# Side-chain requirements for a minibinder against a gamma-glutamylcyclotransferase family protein

The site on this Verrucomicrobiales gamma-glutamylcyclotransferase family protein posed a mixed chemical problem. Aromatic rings lay among acidic loops and basic helical residues, so a binder had to cover nonpolar surface while accommodating charges of both signs.

Target sequence: MMSDLLFVYGALRKGASNNWRMEGACCLGSAEVLGILVKIDWYPGLVLKGDTRVKGEVYEVGADLLKKLDKFEGIGSQDEVEAEYHRIRIDVSLREEPTKAWVYEWLKGIEDYEVVHSGDWLSAMESDA

Starting 90-residue minibinder: QSEEELREQILELLRELLEGMVDDFKDVRILSITEKKGRYFVLIDNSAKSRTIRELVILKLGRPGRPASYKFFQVRYDEKKGKYVPVDAR

Co-folded model of the target and the binder:
Amino acid sequence: MMSDLLFVYGALRKGASNNWRMEGACCLGSAEVLGILVKIDWYPGLVLKGDTRVKGEVYEVGADLLKKLDKFEGIGSQDEVEAEYHRIRIDVSLREEPTKAWVYEWLKGIEDYEVVHSGDWLSAMESDA
Amino acid sequence: QSEEELREQILELLRELLEGMVDDFKDVRILSITEKKGRYFVLIDNSAKSRTIRELVILKLGRPGRPASYKFFQVRYDEKKGKYVPVDAR
């Protein structure tokens, strides 16, 4: 029935620098996951450990868009040992109900990166900008 | 490694990454390359696109010819800050 749902927490969020890439996809609403959000540079990383409420949205995405987003996230590098993200399906809280959605999870260490303690990438970018 | 060799290596990577995404790769030029914390910030001009909006590729090189990660941003020069910033950050 549904094709694919994608939880976005960084550059693809409404108001972020690459939200235009989501044009044509249906935003289903605000959502949250528990994790640790870190600032890599102009974009964040999310690890799914920890207890920060990481803010984002869920989009309904078709297969063609998901392919394009994978390229944008660097997943098509073809060197999995070197990959910095993978795409994994998890439970997210959407309108107070658990919903399965894809997320781009950071695979590397986070010790050298600033933690976004608020869990809100948009607020973090406003402070630095 | 010389700046010329690095530029050529990055151009080869961009040709592969942009295959099917640009009308003609000959219109793609590297305007600058800056390194920060092991990542290259590559400012690109595509003459077939708007002249007020550029693209920035932030990439980390992996094996030769295969970056470990990369991200593309549309950017615009911010006169007040004296640097390029991502567009639509609002």
């Amino acid at each position: 029935m549904m094709s694919d749902l994608l939880f976005v927490y960084g550059a693809l969020r409404k108001g972020a620098s690459n939200n235009w890439r989501m044009e044509g996809a249906c935003c289903l609403g605000s959502a949250e996951v528990l994790g640790i959000l870190v600032k890599i540079d102009w974009y964040p990383g999310l690890v799914l450990k920890g207890d920060t409420r990481v803010k984002g949205e869920v989009y309904e995405v078709g297969a063609d868009l998901l392919k394009k987003l994978d390229k944008f996230e660097g997943i098509g590098s073809q060197d999995e040992v070197e990959a910095e993200y993978h795409r994994i399906r998890i439970d997210v809280s959407l309108r107070e109900e658990p919903t399965k959605a894809w997320v781009y999870e950071w695979l590397k260490g986070i010790e050298d990166y600033e933690v976004v303690h608020s869990g809100d990438w948009l607020s973090a970018m406003e402070s630095d900008a | 490694q010389s700046e010329e060799e690095l530029r050529e290596q990055i151009l080869e990577l961009l040709r592969e990454l942009l295959e099917g995404m640009v009308d003609d790769f000959k219109d793609v030029r590297i305007l600058s390359i800056t390194e920060k914390k092991g990542r290259y910030f590559v400012l690109i001009d595509n003459s077939a696109k708007s002249r007020t909006i550029r693209e920035l590729v932030i990439l980390k090189l992996g094996r030769p010819g295969r970056p470990a990660s990369y991200k593309f941003f549309q950017v615009r020069y911010d006169e007040k800050k004296g640097k390029y910033v991502p567009v639509d950050a609002r």

All structures and binding outcomes were computed, not measured. Each candidate was made from, and compared with, the best design so far, called the baseline. Residues belong to the binder unless assigned to the target.

## 1. Phe73Ile + Val75Leu + Arg90Asp

With Phe73Ile + Val75Leu + Arg90Asp, predicted affinity worsened. In strand 4, Phe73 had lain against target Trp42 and Tyr43, and Val75 against the same tryptophan, while Arg90 had no stable partner. The candidate could not be placed reliably, perhaps because aromatic packing was disturbed.

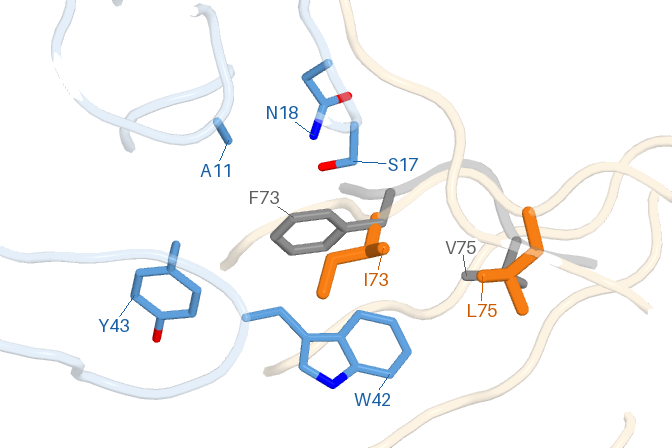
Phe73Ile + Val75Leu overlaid on the earlier pose near target Trp42 and Tyr43, with old side chains gray, new ones orange and target residues blue. Throughout, dashed lines are the polar contacts of just the one model drawn; a bond that most other predictions lack is treated as absent in the text.

## 2. Pro64Asn

Pro64Asn was evaluated for binding, and the prediction was strongly favorable. Neither loop residue engaged the target steadily, but Arg63 gained a salt bridge to target Glu82, and Ala68 a backbone hydrogen bond to target Gln78. Removing proline's constraint may have let the loop settle differently. This candidate became the baseline.

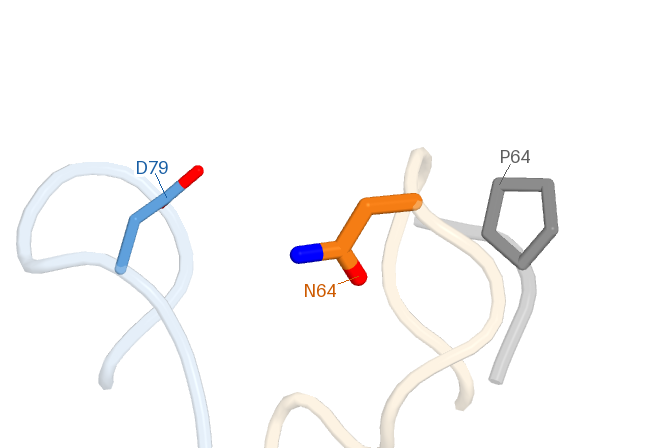
Pro64Asn near target Asp79, with the old binder overlaid on the new pose.

## 3. Lys36Arg + Phe72Trp

Lys36Arg + Phe72Trp greatly weakened the modelled interaction. Position 36 kept its salt bridge to target Asp41, and the backbone at 72 bonded to target Arg21 as well as Asn18. However, Ile58 left target Asp41 and Trp42, and Arg39 lost its hydrogen bond to target Tyr113, suggesting costs beyond the replaced positions.

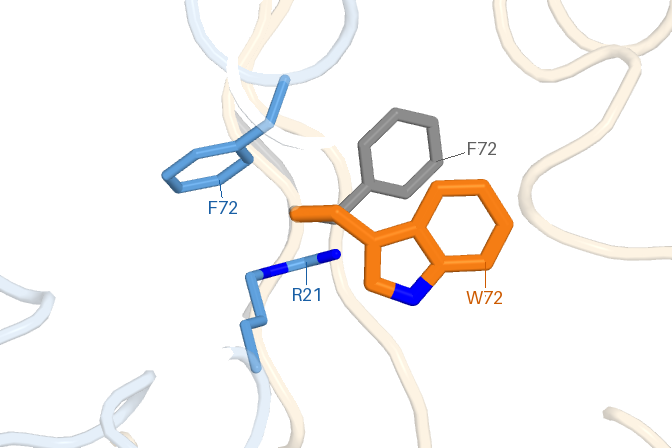
Phe72Trp beside target Arg21 and Phe72.

## 4. Gly20Ala + Ile58Asp

With Gly20Ala + Ile58Asp, predicted affinity improved, and both replacements were kept. Ala20 in helix 1 rested against target Lys71, which glycine had only grazed. In strand 3, Asp58 gave up packing against target Asp41, Trp42 and Tyr43 and sat near that aspartate's like charge.

The binder also shifted. Arg39 lost its polar contacts, while Val22 and Ile53 reached target Trp20 and Glu55 paired with target Arg21. These gains plausibly outweighed the losses, though neither replacement could be credited alone.

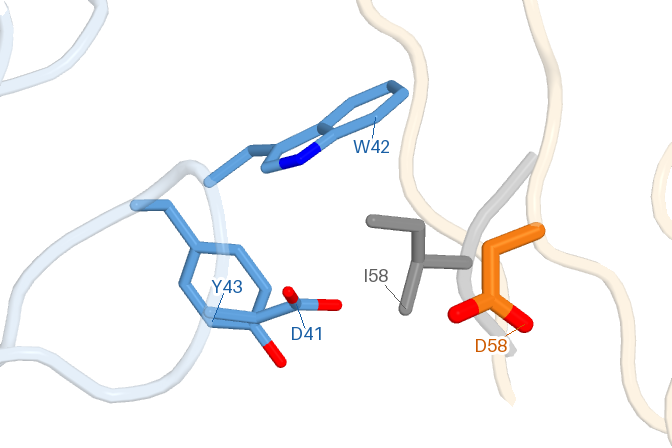
Ile58Asp beside target Asp41, Trp42 and Tyr43.

## 5. Val22Trp + Glu55Phe + Leu56Met

Val22Trp + Glu55Phe + Leu56Met was assessed, and the computed effect was strongly unfavorable. No dependable complex emerged. Phenylalanine could not reproduce the salt bridge to target Arg21, and the packing of Val22 and Leu56 against target Trp20 and Trp42, respectively, may also have suffered.

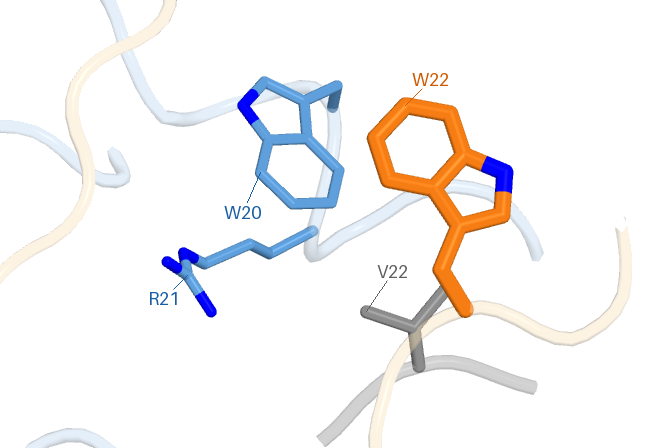
Val22Trp near target Trp20 and Arg21.

## 6. Gln74Arg

The main finding for Gln74Arg was a much weaker predicted interaction. Gln74 in strand 4 had contacted target Ser17 and Trp20, pairing backbone to backbone with the serine. The binding geometry became uncertain, suggesting that a longer, charged side chain fitted poorly.

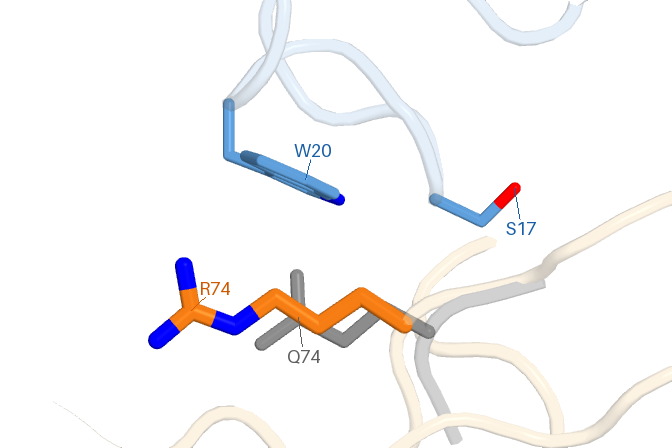
Gln74Arg beside target Ser17 and Trp20.

## 7. Arg51Ala + Asp88Gly

After Arg51Ala + Asp88Gly, expected affinity fell sharply. Arg51 in strand 3 had formed a salt bridge with target Glu23, and loop residue Asp88 had touched target Ala16 and Met125. Either truncation might explain why the binder found no reliable placement.

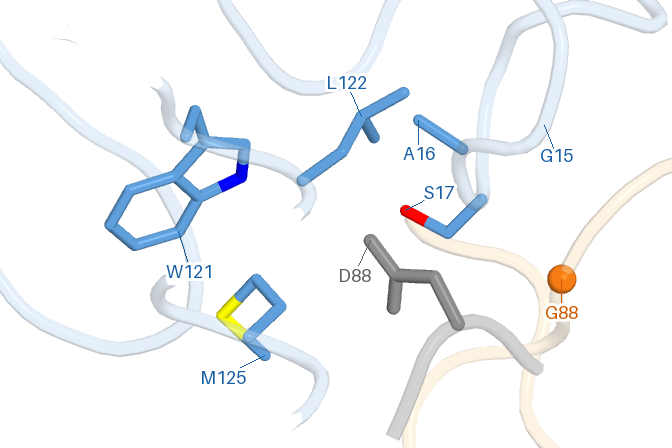
Asp88Gly near target Ala16 and Met125.

## 8. Ile53His + Glu55Trp + Phe73Glu

Evaluation of Ile53His + Glu55Trp + Phe73Glu gave a very unfavorable prediction, without a trustworthy pose. Polar groups replaced the nonpolar partners of target Trp20, Trp42 and Tyr43, and the charge facing target Arg21 disappeared. Each change could have spoiled the chemical match.

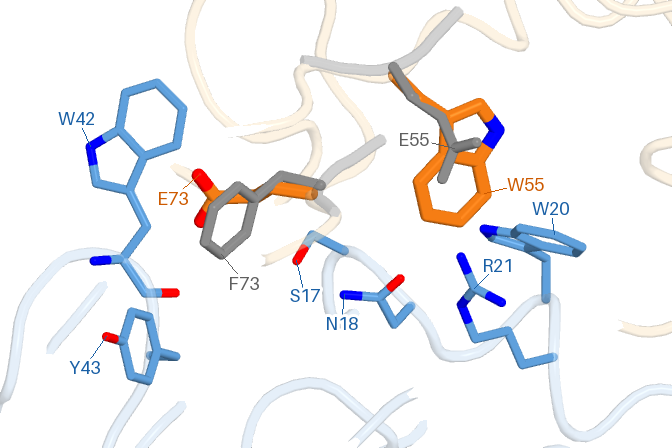
Glu55Trp + Phe73Glu overlaid on the earlier pose near target Trp20, Arg21, Trp42 and Tyr43.

## 9. Met21Trp + Arg51Met + Arg90Leu

Met21Trp + Arg51Met + Arg90Leu severely weakened the computed interaction and left the pose unresolved. Tryptophan may have crowded the place where Met21 met target Lys71 and Phe72, while the other replacements removed the charges paired with target Glu23 and Glu126.

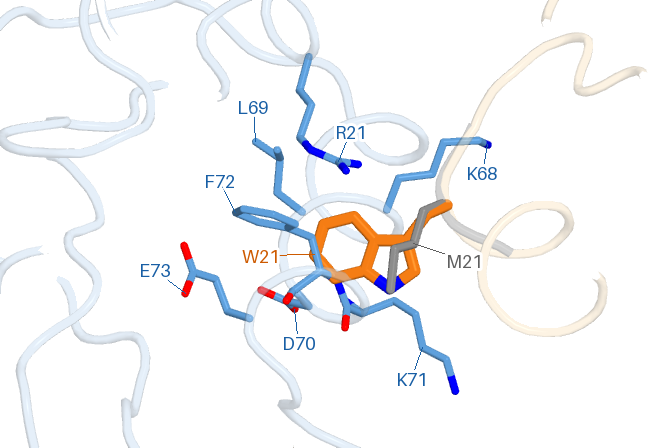
Met21Trp overlaid on the earlier pose near target Lys68, Lys71 and Phe72.

## 10. Asp23Ser + Asp27Glu + Gln74Ala

With Asp23Ser + Asp27Glu + Gln74Ala, predicted affinity worsened greatly. Ser23 still touched target Lys68 but lacked the salt bridge, and position 27 remained without a partner. Ala74 only brushed target Ser17, losing the backbone bond and the contact with target Trp20. Leu56 also left target Trp42, and Phe72 lost its bond to target Asn18, consistent with a wider loosening.

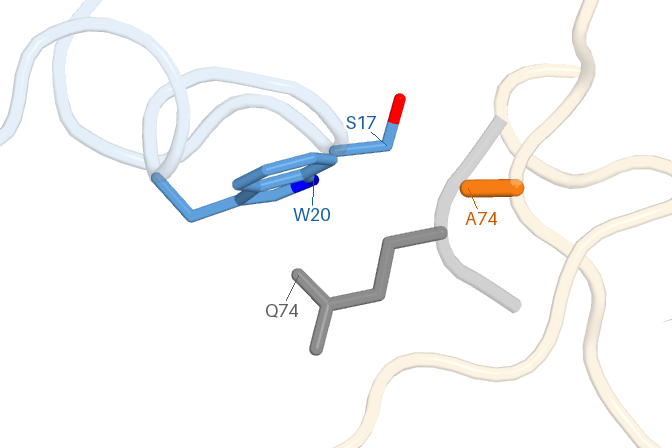
Gln74Ala beside target Ser17 and Trp20.

## 11. Leu17Trp

Leu17Trp was evaluated, and its modelled effect was strongly unfavorable. The larger helix 1 side chain packed against target Lys71, which leucine had scarcely reached, but Arg66 lost packing with target Asp79. This modest exchange did not explain so large a decline.

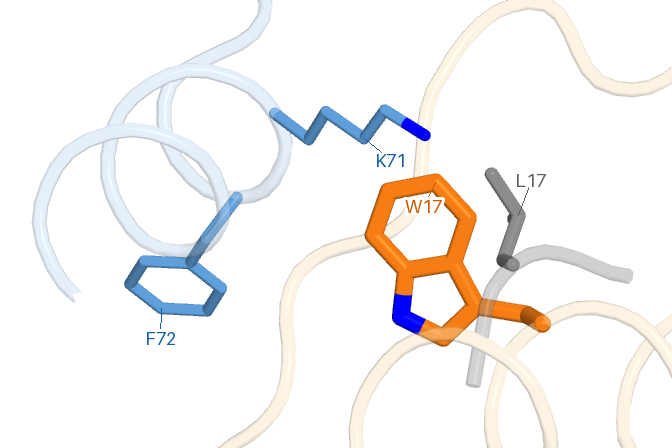
Leu17Trp near target Lys71 and Phe72.

## 12. Met21Val + Lys71Trp + Phe72Met

Met21Val + Lys71Trp + Phe72Met made the predicted interaction far weaker, with no credible pose. The binder's Lys71 had lain along target Tyr43 and paired with target Glu84, a dual role tryptophan could not fill. Packing at Met21 and the backbone bond from Phe72 to target Asn18 may also have been disturbed.

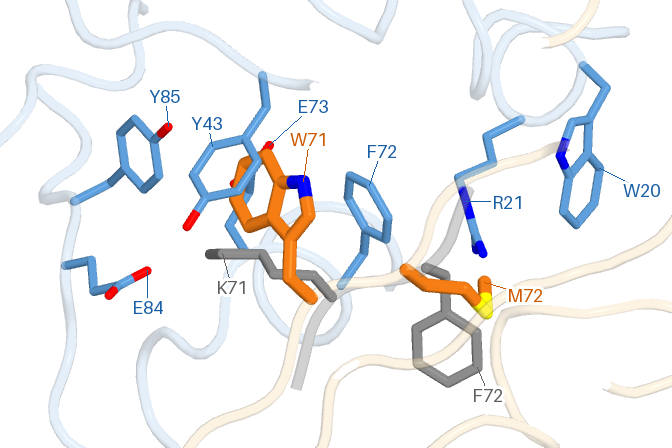
Lys71Trp + Phe72Met overlaid on the earlier pose near target Tyr43, Phe72 and Glu84.

## 13. Val22Phe

With Val22Phe, computed affinity dropped steeply, and the binder's placement became doubtful. This loop valine had rested against target Trp20. Together with the earlier candidate carrying tryptophan here, the result suggested too little room for an aromatic ring.

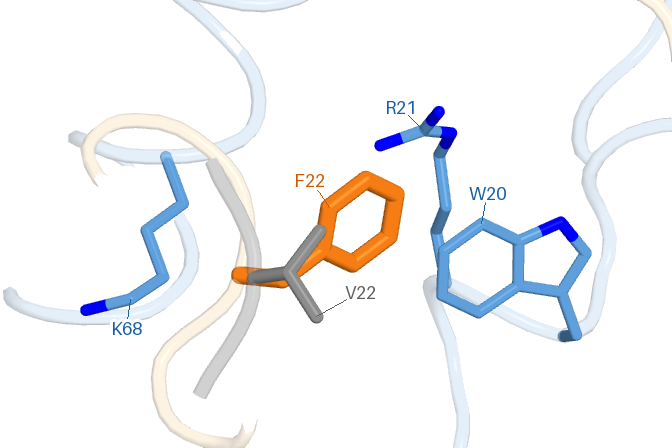
Val22Phe overlaid on the earlier pose near target Trp20, Arg21 and Lys68.

## 14. Arg29Lys + Gln74Arg

Arg29Lys + Gln74Arg was assessed, and the prediction was highly unfavorable. Position 29 had no steady contact in either form. Arg74 stayed against target Ser17 and Trp20 but lacked the backbone bond, while Arg66 released target Asp79 and Asp88 left target Met125. Given its earlier result alone, Gln74Arg was the likelier cause.

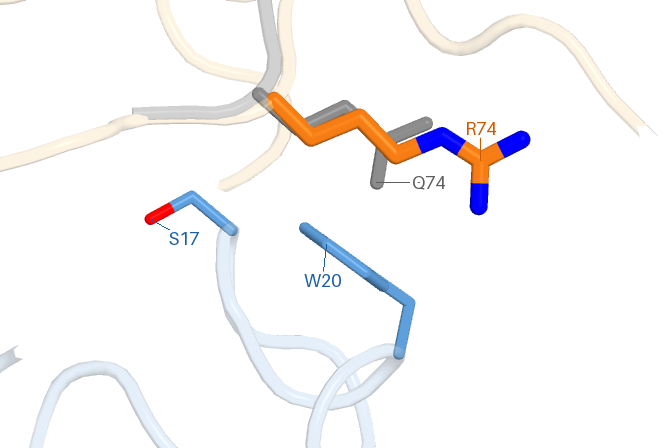
Gln74Arg with target Ser17 and Trp20.

## 15. Leu56Tyr + Tyr70Thr

The central result for Leu56Tyr + Tyr70Thr was a greatly weakened modelled interaction, lacking a reliable geometry. Tyr70 had hydrogen-bonded to the backbone of target Lys71 and contacted target Phe72, probably beyond threonine's reach. Tyrosine at 56 may also have crowded target Trp42.

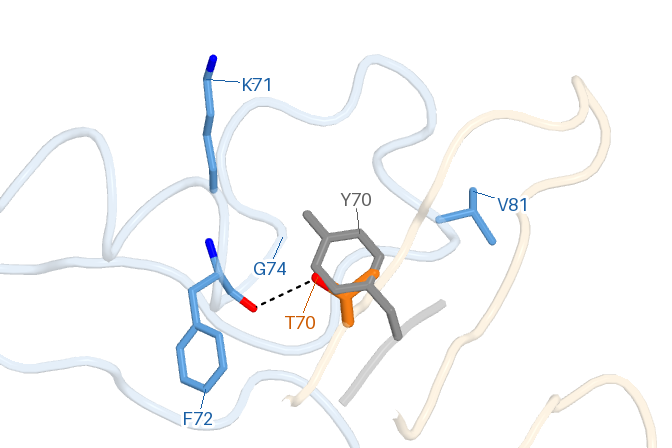
Tyr70Thr near target Lys71, Phe72 and Val81.

## 16. Leu17Tyr + Arg66His

After Leu17Tyr + Arg66His, expected affinity was much lower, and no convincing complex formed. Histidine, shorter and mostly neutral, was unlikely to preserve the loop's salt bridge to target Asp79. An aromatic residue at 17 may again have contributed.

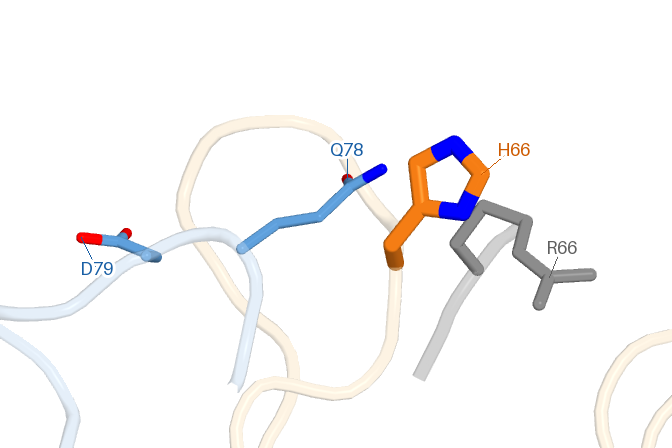
Arg66His beside target Gln78 and Asp79.

## 17. Leu13Ile + Met21Ile + Val87Trp

Leu13Ile + Met21Ile + Val87Trp was evaluated, and the prediction was favorable, so all three entered the baseline. Position 13 made no stable contact, and Ile21 preserved packing against target Lys71 and Phe72. Whereas Val87 had simply touched target Ser17, Trp87 paired with its backbone and covered target Gly15 and Ala16.

Ala89 gained a backbone bond to target Gly15 and Val75 met target Trp42, although Asp88 and Arg90 lost their packing. Better anchoring of the tail was a plausible explanation, but no replacement was tested separately.

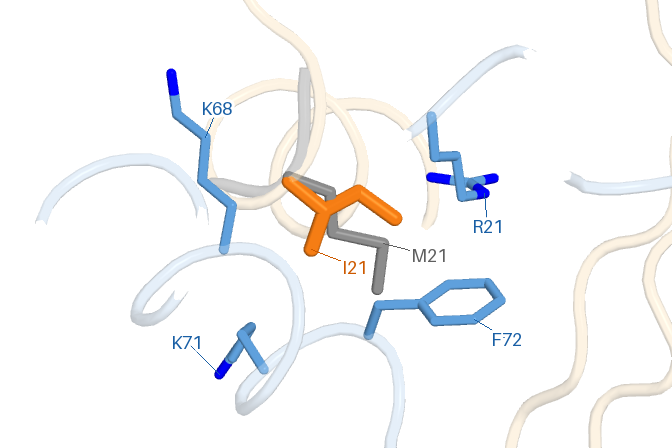
Met21Ile near target Lys71 and Phe72.

## 18. Lys81His

Lys81His greatly weakened the predicted interaction. The loop lysine had hydrogen-bonded to the backbone of target Ala129, whereas histidine found no lasting partner. Asp88 and Arg90 regained some packing, but Trp87 and Ala89 lost their backbone bonds, suggesting that Lys81 helped position the tail.

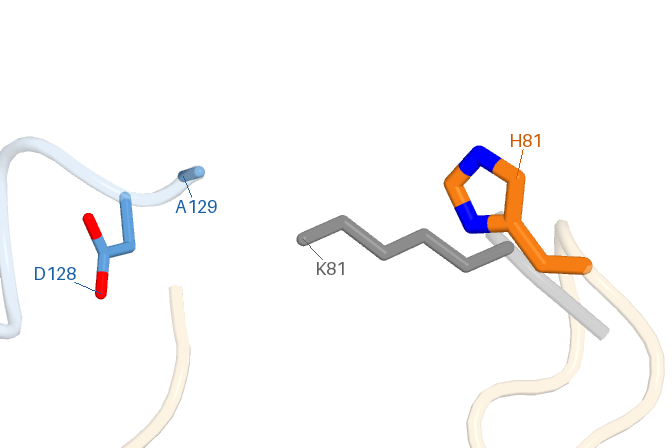
Lys81His near target Asp128 and Ala129.

## The resulting design and the target's preferences

Candidate 17 was best overall, with a confidently modelled interface and far better predicted binding than the start. It carried Leu13Ile + Gly20Ala + Met21Ile + Ile58Asp + Pro64Asn + Val87Trp.

Final sequence: QSEEELREQILEILRELLEAIVDDFKDVRILSITEKKGRYFVLIDNSAKSRTIRELVDLKLGRNGRPASYKFFQVRYDEKKGKYVPWDAR

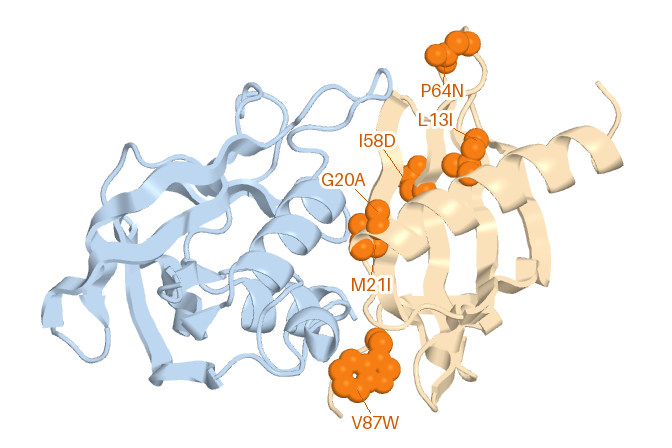
The final complex, with the target pale blue, the binder pale orange and side chains differing from the start as orange spheres.

The predictions favored nonpolar cover for the target's rings: Val22 and Ile53 on target Trp20; Leu56, Phe73 and Val75 on target Trp42; and Ile21 and Tyr70 on target Phe72. Around these, they favored complementary charges, with Asp23, Arg51, Glu55, Arg66 and Lys71 facing target Lys68, Glu23, Arg21, Asp79 and Glu84, respectively. Backbone bonds from positions 72, 74, 87 and 89 held the target's Gly15 to Asn18 loop.

Single replacements supported asparagine over proline at 64, compact valine at 22, leucine at 17, neutral glutamine at 74 and a long hydrogen-bond donor, lysine, at 81. The models argued against aromatic bulk at 17 or 22, arginine at 74 and, less certainly because those replacements came in groups, removing the final salt bridges or the rings at 70 and 73.